Mutating a minibinder against a Spirochaetota glutaredoxin

A binder at this site has to cover exposed hydrophobic side chains while also accommodating charged groups and loop backbone that would otherwise hydrogen-bond to water. Burying a greasy surface is generally favorable, but burying a polar group without a partner is costly, and here the two kinds of surface lie side by side. The target is a glutaredoxin from Spirochaetota, and the binder is a helical protein of 65 residues.

Target sequence: MNFADLPFERKIGQKSDRNIVVYALSTCGFCKKAMSFLDEEGFSYSYIHVDKIPLETKNELKKELKEKFNENVAFPFAIFDDQEHLVGFIRPDWERTLGLEKR

Starting design: GWEELKKLSPDELARILEDLVARAKEEGVENADDIEDQSDNFLFQYKHGRVTREDYEEFVAYLAN

Structure prediction before any mutation:
Amino acid sequence: MNFADLPFERKIGQKSDRNIVVYALSTCGFCKKAMSFLDEEGFSYSYIHVDKIPLETKNELKKELKEKFNENVAFPFAIFDDQEHLVGFIRPDWERTLGLEKR
Amino acid sequence: GWEELKKLSPDELARILEDLVARAKEEGVENADDIEDQSDNFLFQYKHGRVTREDYEEFVAYLAN
Repeated sequence: MNFADLPFERKIGQKSDRNIVVYALSTCGFCKKAMSFLDEEGFSYSYIHVDKIPLETKNELKKELKEKFNENVAFPFAIFDDQEHLVGFIRPDWERTLGLEKR
Repeated sequence: GWEELKKLSPDELARILEDLVARAKEEGVENADDIEDQSDNFLFQYKHGRVTREDYEEFVAYLAN
């Protein structure tokens, strides 16, 4: 599947040196907390609300993410620099991945 | 309630949520697939992280809609 055709939105912050992509549900509290965290820390990121795309497309997306990262998909599902991923919002893991605990 | 949630094992919560999702699909609830995703997300956070009272209350409010 071509991810470039999906309706991603872009959030611009002061920190744009990471490529951050967040797959989210629009009604999910943990997804809102993860993106609020990115907003508060000043990161630029792309996000998509997968509950607002066709169900077949959502299911294909979940299958491809599962295969690419060898990981059962739950939301938020975040990808960093096309290589690292995090599932759910577990704040210490996000801080570690984004280099906030080691500066 | 919140106090009862804190006493559940992850397996017990998983079974409760599976039953809730199955009933929603059987009854033809319009947002059954979204309820399934939300339940999976909550279960994941319960298994792998801390779930706060606020997190629980938001989830319950979602289900009441």

On the target, the site consists mainly of loops bearing Leu25, Thr27, Cys28, Ala74, Phe75 and Gly88 to Ile90, bordered by helices that supply Phe30 and several lysines. The binder meets it with its third and fourth helices. All structures and changes in binding described here are computed, and none has been measured. Each round mutates the best design so far and is compared with it.

Round 1. The mutation p.Asp37Ala ranks lower than the starting design and is dropped. Asp37, on the binder's third helix, packs against the target's Leu25 and forms salt bridges with its Lys58 and Lys62. Alanine has no charge to offer these lysines, which probably explains the decline, although the variant cannot be placed on the target with confidence.

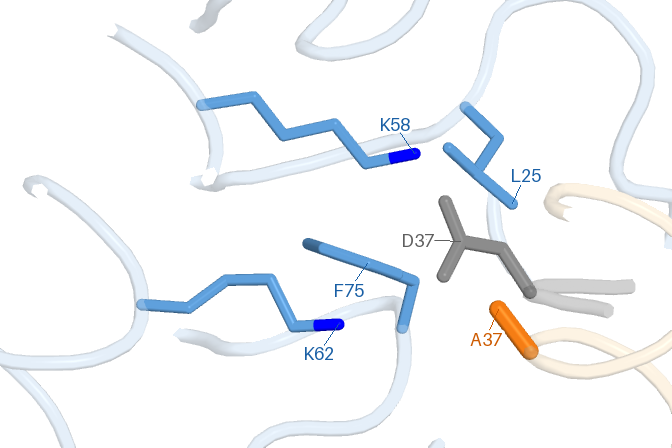
The site of p.Asp37Ala near Leu25, Lys58, Lys62 and Phe75, with the old side chain in gray, the new one in orange and target residues in blue. Only one of the repeated predictions is pictured each time, with dashes for its possible hydrogen bonds; some don't hold up in repeat predictions, and the text doesn't count them.

Round 2. With p.Phe42Tyr, predicted affinity decreases, so phenylalanine stays. This third-helix ring rests on the target's Phe30. Tyrosine adds a hydroxyl that needs both room and a polar partner, and it may find neither there. The variant has no reliable modelled pose in which to check this.

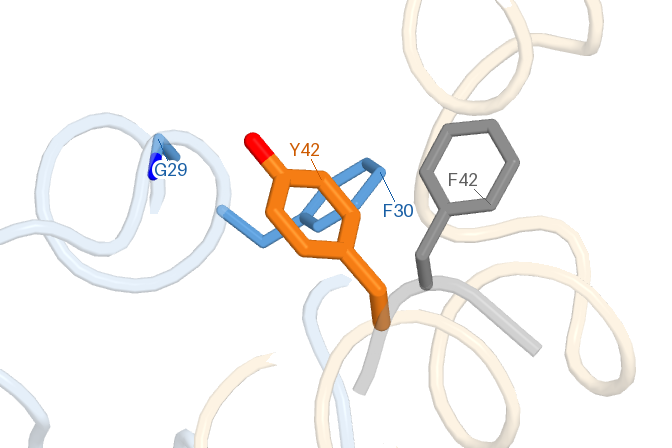
The p.Phe42Tyr variant laid onto the earlier design's pose, beside the target's Gly29 and Phe30.

Round 3. The mutation p.Gln38Phe is predicted to be damaging and is set aside. Gln38, also on the third helix, packs on the target's Leu25 and Cys28 and hydrogen-bonds to both the backbone and the side chain of Thr27. A rigid phenyl ring cannot make those bonds, a plausible cause of the loss, though the variant's placement is again uncertain.

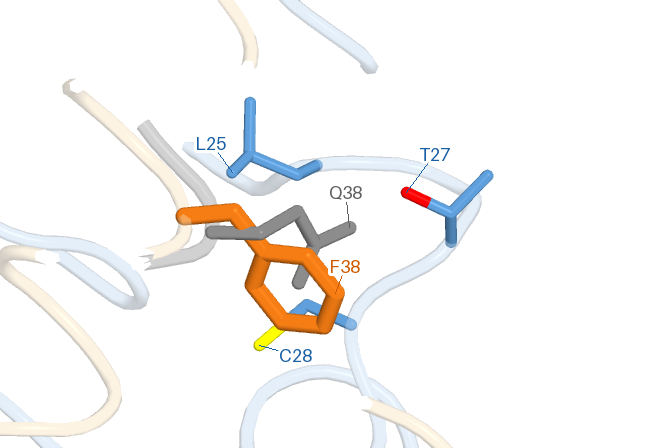
Position 38 in p.Gln38Phe, with the target's Leu25, Thr27 and Cys28.

Round 4. The variant p.Asn41Gln ranks about the same, and the starting design is retained. Asn41, in the binder's third helix, packs on the target's Phe75 and hydrogen-bonds to its backbone. Glutamine, one methylene longer, does both and also reaches Cys28 and Phe30. Touching more of the target does not in itself improve the prediction.

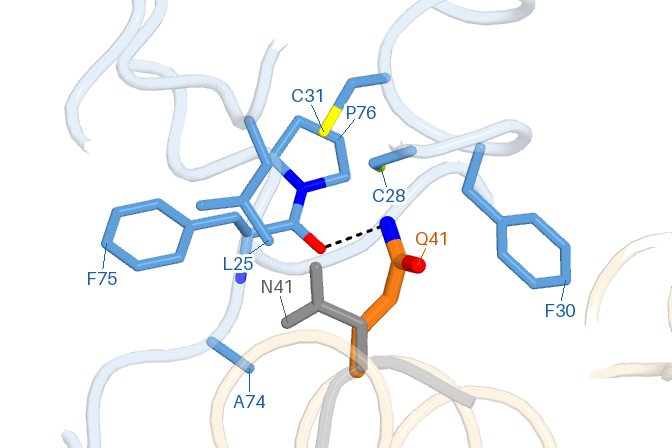
The mutation p.Asn41Gln among target residues including Cys28, Phe30 and Phe75.

Round 5. Together, p.Phe44Tyr + p.Glu58Tyr leave predicted affinity essentially unchanged, and neither is kept. Tyr44, on the third helix, covers the target's Ala74, Val87 and Gly88 just as phenylalanine does. On the fourth helix, the binder's Glu58 only grazes the target's Gly29, whereas Tyr58 packs on Cys28 and Gly29 and hydrogen-bonds to the Thr27 backbone. The added contacts bring the pair no net benefit.

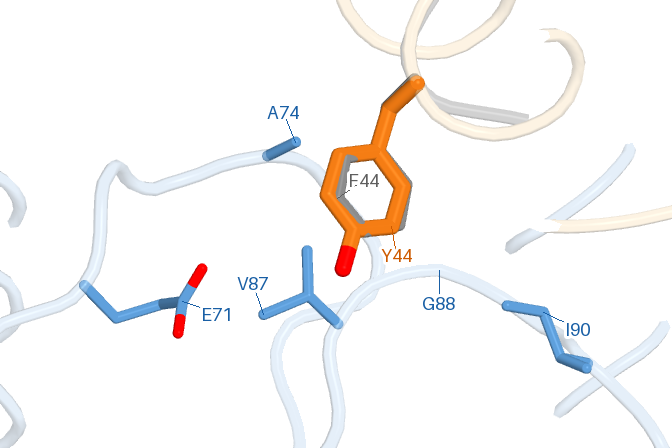
The mutation p.Phe44Tyr, with target residues including Ala74, Val87 and Gly88.

Round 6. The variant p.Asn41Ser ranks far higher and becomes the best design so far. Serine keeps asparagine's hydrogen bond to the target's Phe75 backbone and its packing on that residue, while elsewhere the binder's Asp34 loses a hydrogen bond to the target's Thr27. These contacts do not explain so large a gain. Perhaps a small side chain lets the helix settle against the target more comfortably than either asparagine or glutamine allows.

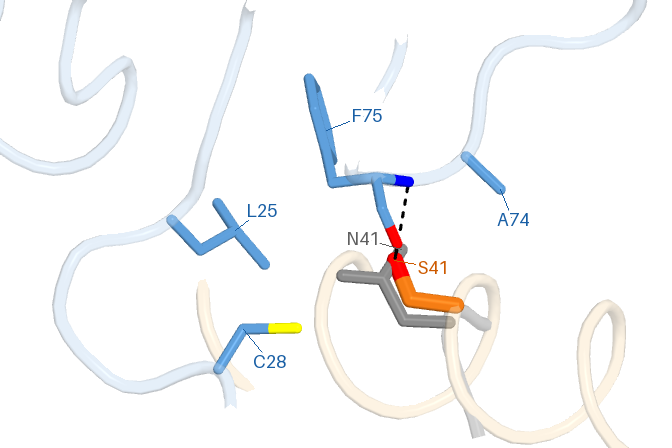
The mutation p.Asn41Ser beside the target's Leu25, Cys28, Ala74 and Phe75.

Round 7. Predicted affinity increases with p.Arg50Asn, which is carried forward alongside Ser41. Arg50, in the loop after the binder's third helix, has no lasting contact with the target. Asparagine hydrogen-bonds to the backbone of the target's Phe89 and packs on Ile90, which the binder's His48 now touches too. Some packing is lost, that of Ser41 on the target's Phe75, Phe42 on Phe30 and Phe44 on Ala74, but anchoring this edge with a short amide appears to outweigh it.

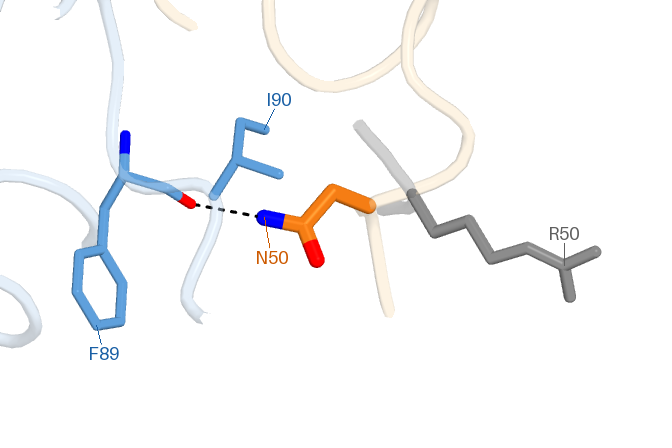
The mutation p.Arg50Asn next to the target's Phe89 and Ile90.

Round 8. The variant p.Glu26Arg + p.Gln38Arg is expected to be a stronger binder, and both mutations join the best design so far. Position 26, on the binder's second helix, makes no persistent target contact before or after. Arg38 preserves glutamine's hydrogen bonds to the target's Thr27 and its packing on Leu25 and Cys28, and adds packing on Thr27. A flexible chain with a hydrogen-bonding tip seems to suit this spot, as phenylalanine does not. However, the pair also makes the binder more positive overall, and neither mutation can be credited alone.

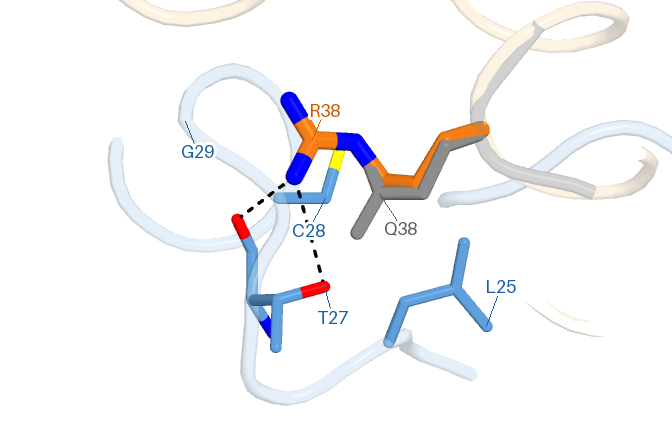
The mutation p.Gln38Arg against the target's Leu25, Thr27, Cys28 and Gly29.

Round 9. The variant p.Gln45Phe ranks far worse and is discarded. Gln45, on the third helix, packs on the target's Phe30 and Gly88 and hydrogen-bonds to the Phe89 backbone. Phenylalanine keeps the packing and reaches Pro76, but cannot make the bond. The binder's Asn50 also loses its bond to Phe89, and Phe44 shifts from the target's Gly88 to Ala74. Extra hydrophobic contact is apparently a poor exchange for satisfying this backbone.

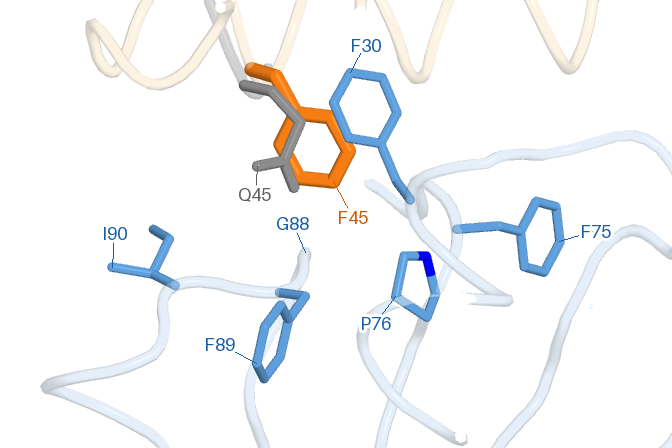
The mutation p.Gln45Phe among target residues including Phe30, Pro76, Gly88 and Phe89.

Round 10. The mutation p.Glu58Gln is predicted to be tolerated, without an advantage, and is not adopted. The binder's Glu58 merely brushes the target's Thr27 and Gly29, while glutamine hydrogen-bonds to the Thr27 backbone. A bond at an exposed margin may be worth little more than the bond to water that it replaces.

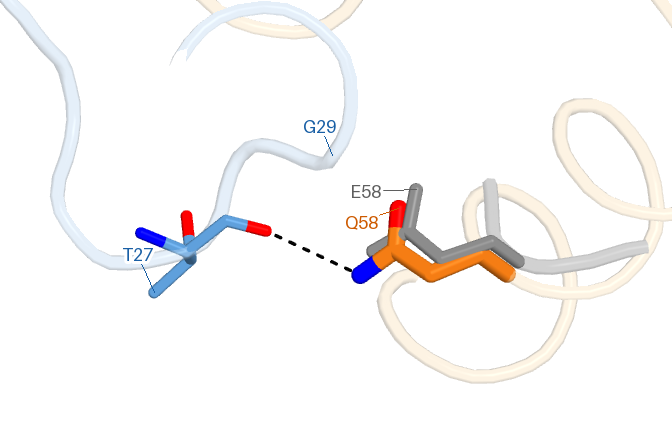
The mutation p.Glu58Gln near the target's Thr27 and Gly29.

Round 11. Predicted affinity decreases sharply with p.Glu58Gln + p.Tyr62Met, and the pair is rejected. Gln58 now only skims the target's Gly29. Met62, on the binder's fourth helix, packs on the target's Thr27 as tyrosine does, but Arg38 loses its packing on the target's Leu25 and Cys28. Since p.Glu58Gln alone is neutral, suspicion falls on the loss of the tyrosine, whose broad ring may help hold this part of the interface in place.

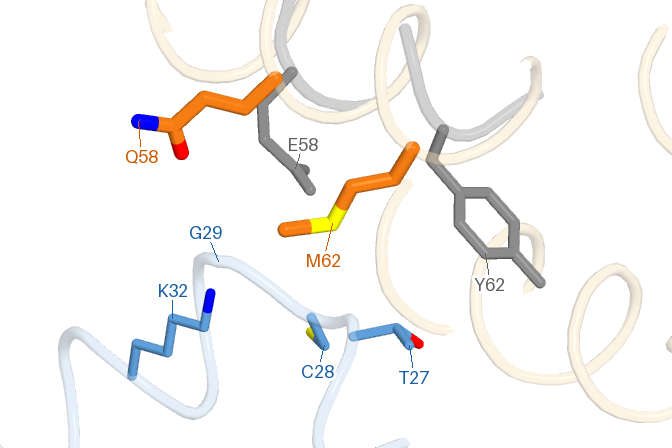
The mutations p.Glu58Gln + p.Tyr62Met, with the target's Thr27, Cys28, Gly29 and Lys32.

Round 12. The variant p.Asp34Glu + p.Asp40Glu ranks level with the best design so far, which stays as it is. Both mutations lengthen acidic side chains on the third helix. Glu34 gains a hydrogen bond to the target's Thr27 but, like aspartate, sits near the negative charge of the target's Asp51. Asp40 scarcely meets the target's Ala74, whereas Glu40 forms a salt bridge with its Lys62. Meanwhile, the binder's Arg38 stops packing on Thr27, so gains and losses may cancel.

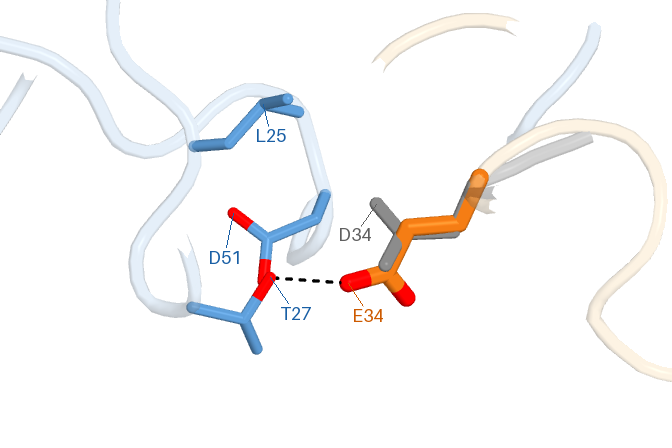
The mutation p.Asp34Glu near the target's Leu25, Thr27 and Asp51.

Round 13. The variant p.Asp55Asn is expected to be a weaker binder, so aspartate remains. On the binder's fourth helix, Asp55 packs on the target's Phe30 and forms a salt bridge with its Lys33. Asparagine has nearly the same shape and keeps the packing, but the salt bridge is gone. This points to the negative charge as the useful feature.

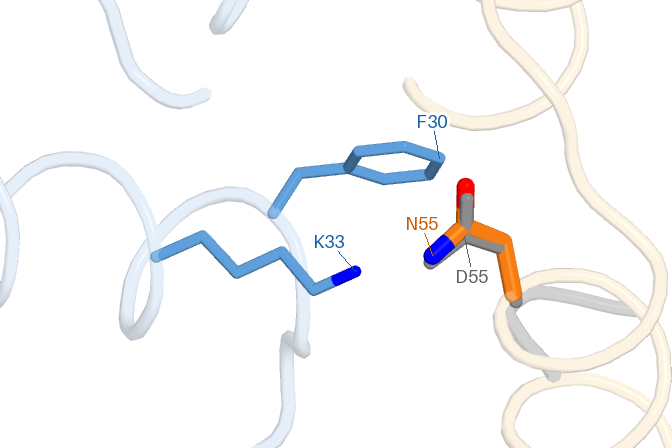
The mutation p.Asp55Asn beside the target's Phe30 and Lys33.

Round 14. On its own, p.Phe44Tyr makes no appreciable difference to the ranking and is left out. Either ring lies on the target's Val87 and Gly88. The hydroxyl presumably points toward solvent, which would explain why it is tolerated here but not at binder position 42.

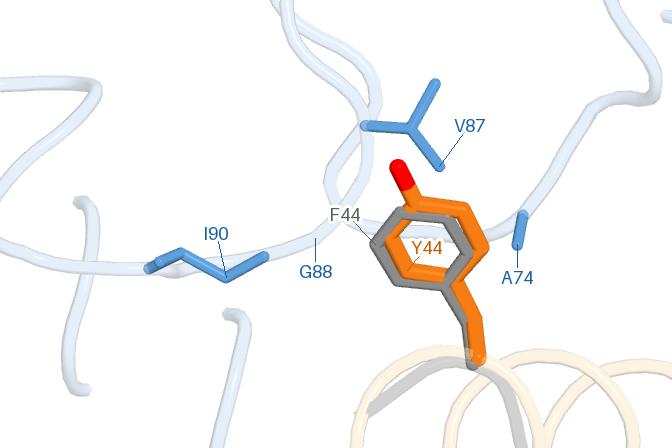
The mutation p.Phe44Tyr with the target's Ala74, Val87, Gly88 and Ile90.

Round 15. The mutation p.Tyr62Asn is predicted to be severely damaging, and tyrosine is retained. Asparagine trades packing on the target's Thr27 for a hydrogen bond to its backbone. The binder's Glu58 gains a salt bridge with the target's Lys32, but Arg38 again loses contact with Cys28. Together with the methionine variant, this suggests that the large aromatic ring provides support that new polar contacts do not replace.

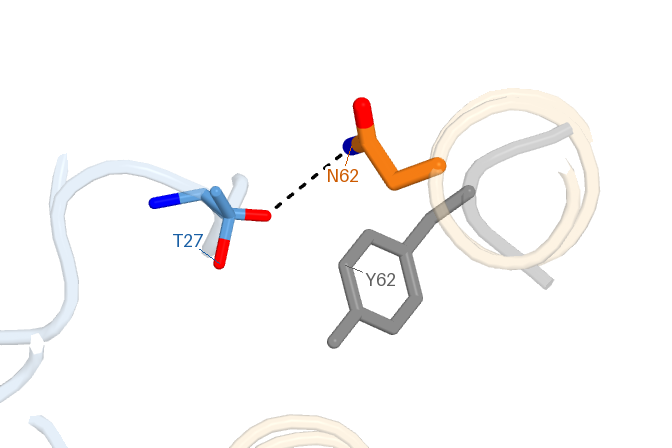
The mutation p.Tyr62Asn next to the target's Thr27.

Round 16. The variant p.Val51Asp ranks much lower and is not taken forward. At this binder loop position, valine and aspartate alike make only glancing contact with the target's Phe30, so the effect is probably indirect. The binder's Arg38 loses its hydrogen bond to the Thr27 side chain, and Asp55 its salt bridge to the target's Lys33. Other contacts appear: Asp34 leaves the target's Asp51 for its Lys58, Phe44 packs on Ala74, and Thr52 on Phe30. A charge in place of valine may disturb the loop and shift the neighboring helices.

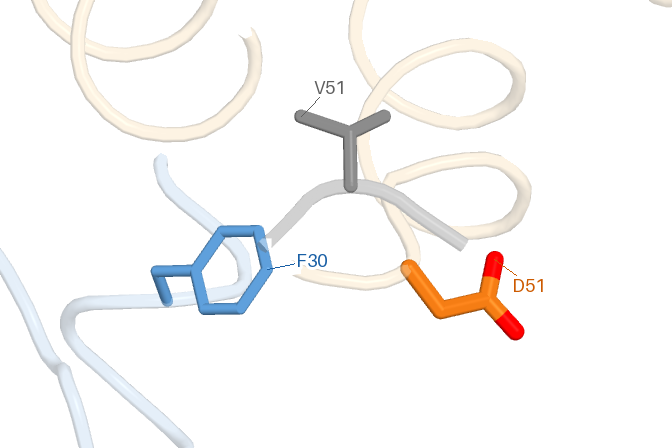
The mutation p.Val51Asp near the target's Phe30.

Round 17. With p.Ser41Gly, predicted affinity holds about steady, and serine is kept. Glycine gives up the hydrogen bond to the target's Phe75 backbone and only lightly touches Ala74 and Phe75. That this costs so little supports the inference that serine's advantage over asparagine and glutamine comes from its small size more than from its hydroxyl.

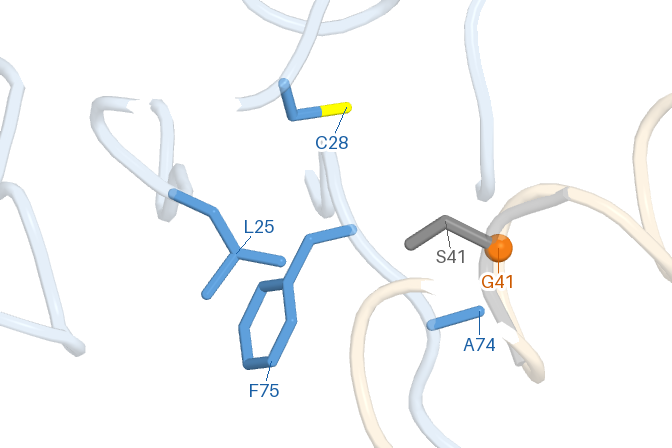
The mutation p.Ser41Gly beside the target's Leu25, Cys28, Ala74 and Phe75.

The best design overall is the one from round 8, carrying p.Glu26Arg + p.Gln38Arg + p.Asn41Ser + p.Arg50Asn. It ranks far higher than the starting design, and its interface is predicted with confidence.

Final design: GWEELKKLSPDELARILEDLVARAKREGVENADDIEDRSDSFLFQYKHGNVTREDYEEFVAYLAN

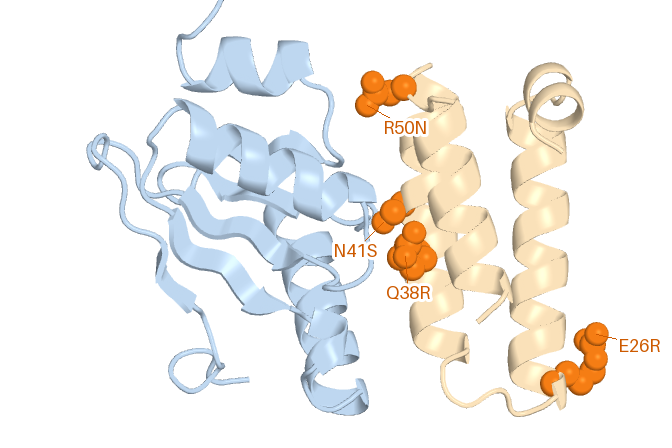
The final complex, with the target in pale blue, the binder in pale orange and the side chains that differ from the start as orange spheres.

The predictions favor a binder that supplies hydrogen-bonding partners to the target's loops and acids to its lysines. Binder position 38 suits a long, flexible donor such as arginine or glutamine against the target's Thr27, while Gln45 and Asn50 satisfy the backbone of the target's Phe89. The binder's Asp37 should stay acidic for the target's Lys58 and Lys62, as should its Asp55 for Lys33. Position 41, facing the target's Phe75, does best with a very small residue.

Aromatic side chains are favored in particular places: phenylalanine at binder position 42 on the target's Phe30, and tyrosine at 62 on its Thr27. Position 44 accepts either ring, and the changes tried at binder positions 34, 40 and 58 bring no predicted gain. The changes to avoid are phenylalanine at 38 or 45, a hydroxyl on the ring at 42, neutralizing 37 or 55, a smaller nonaromatic residue at 62, and aspartate in place of the loop's Val51.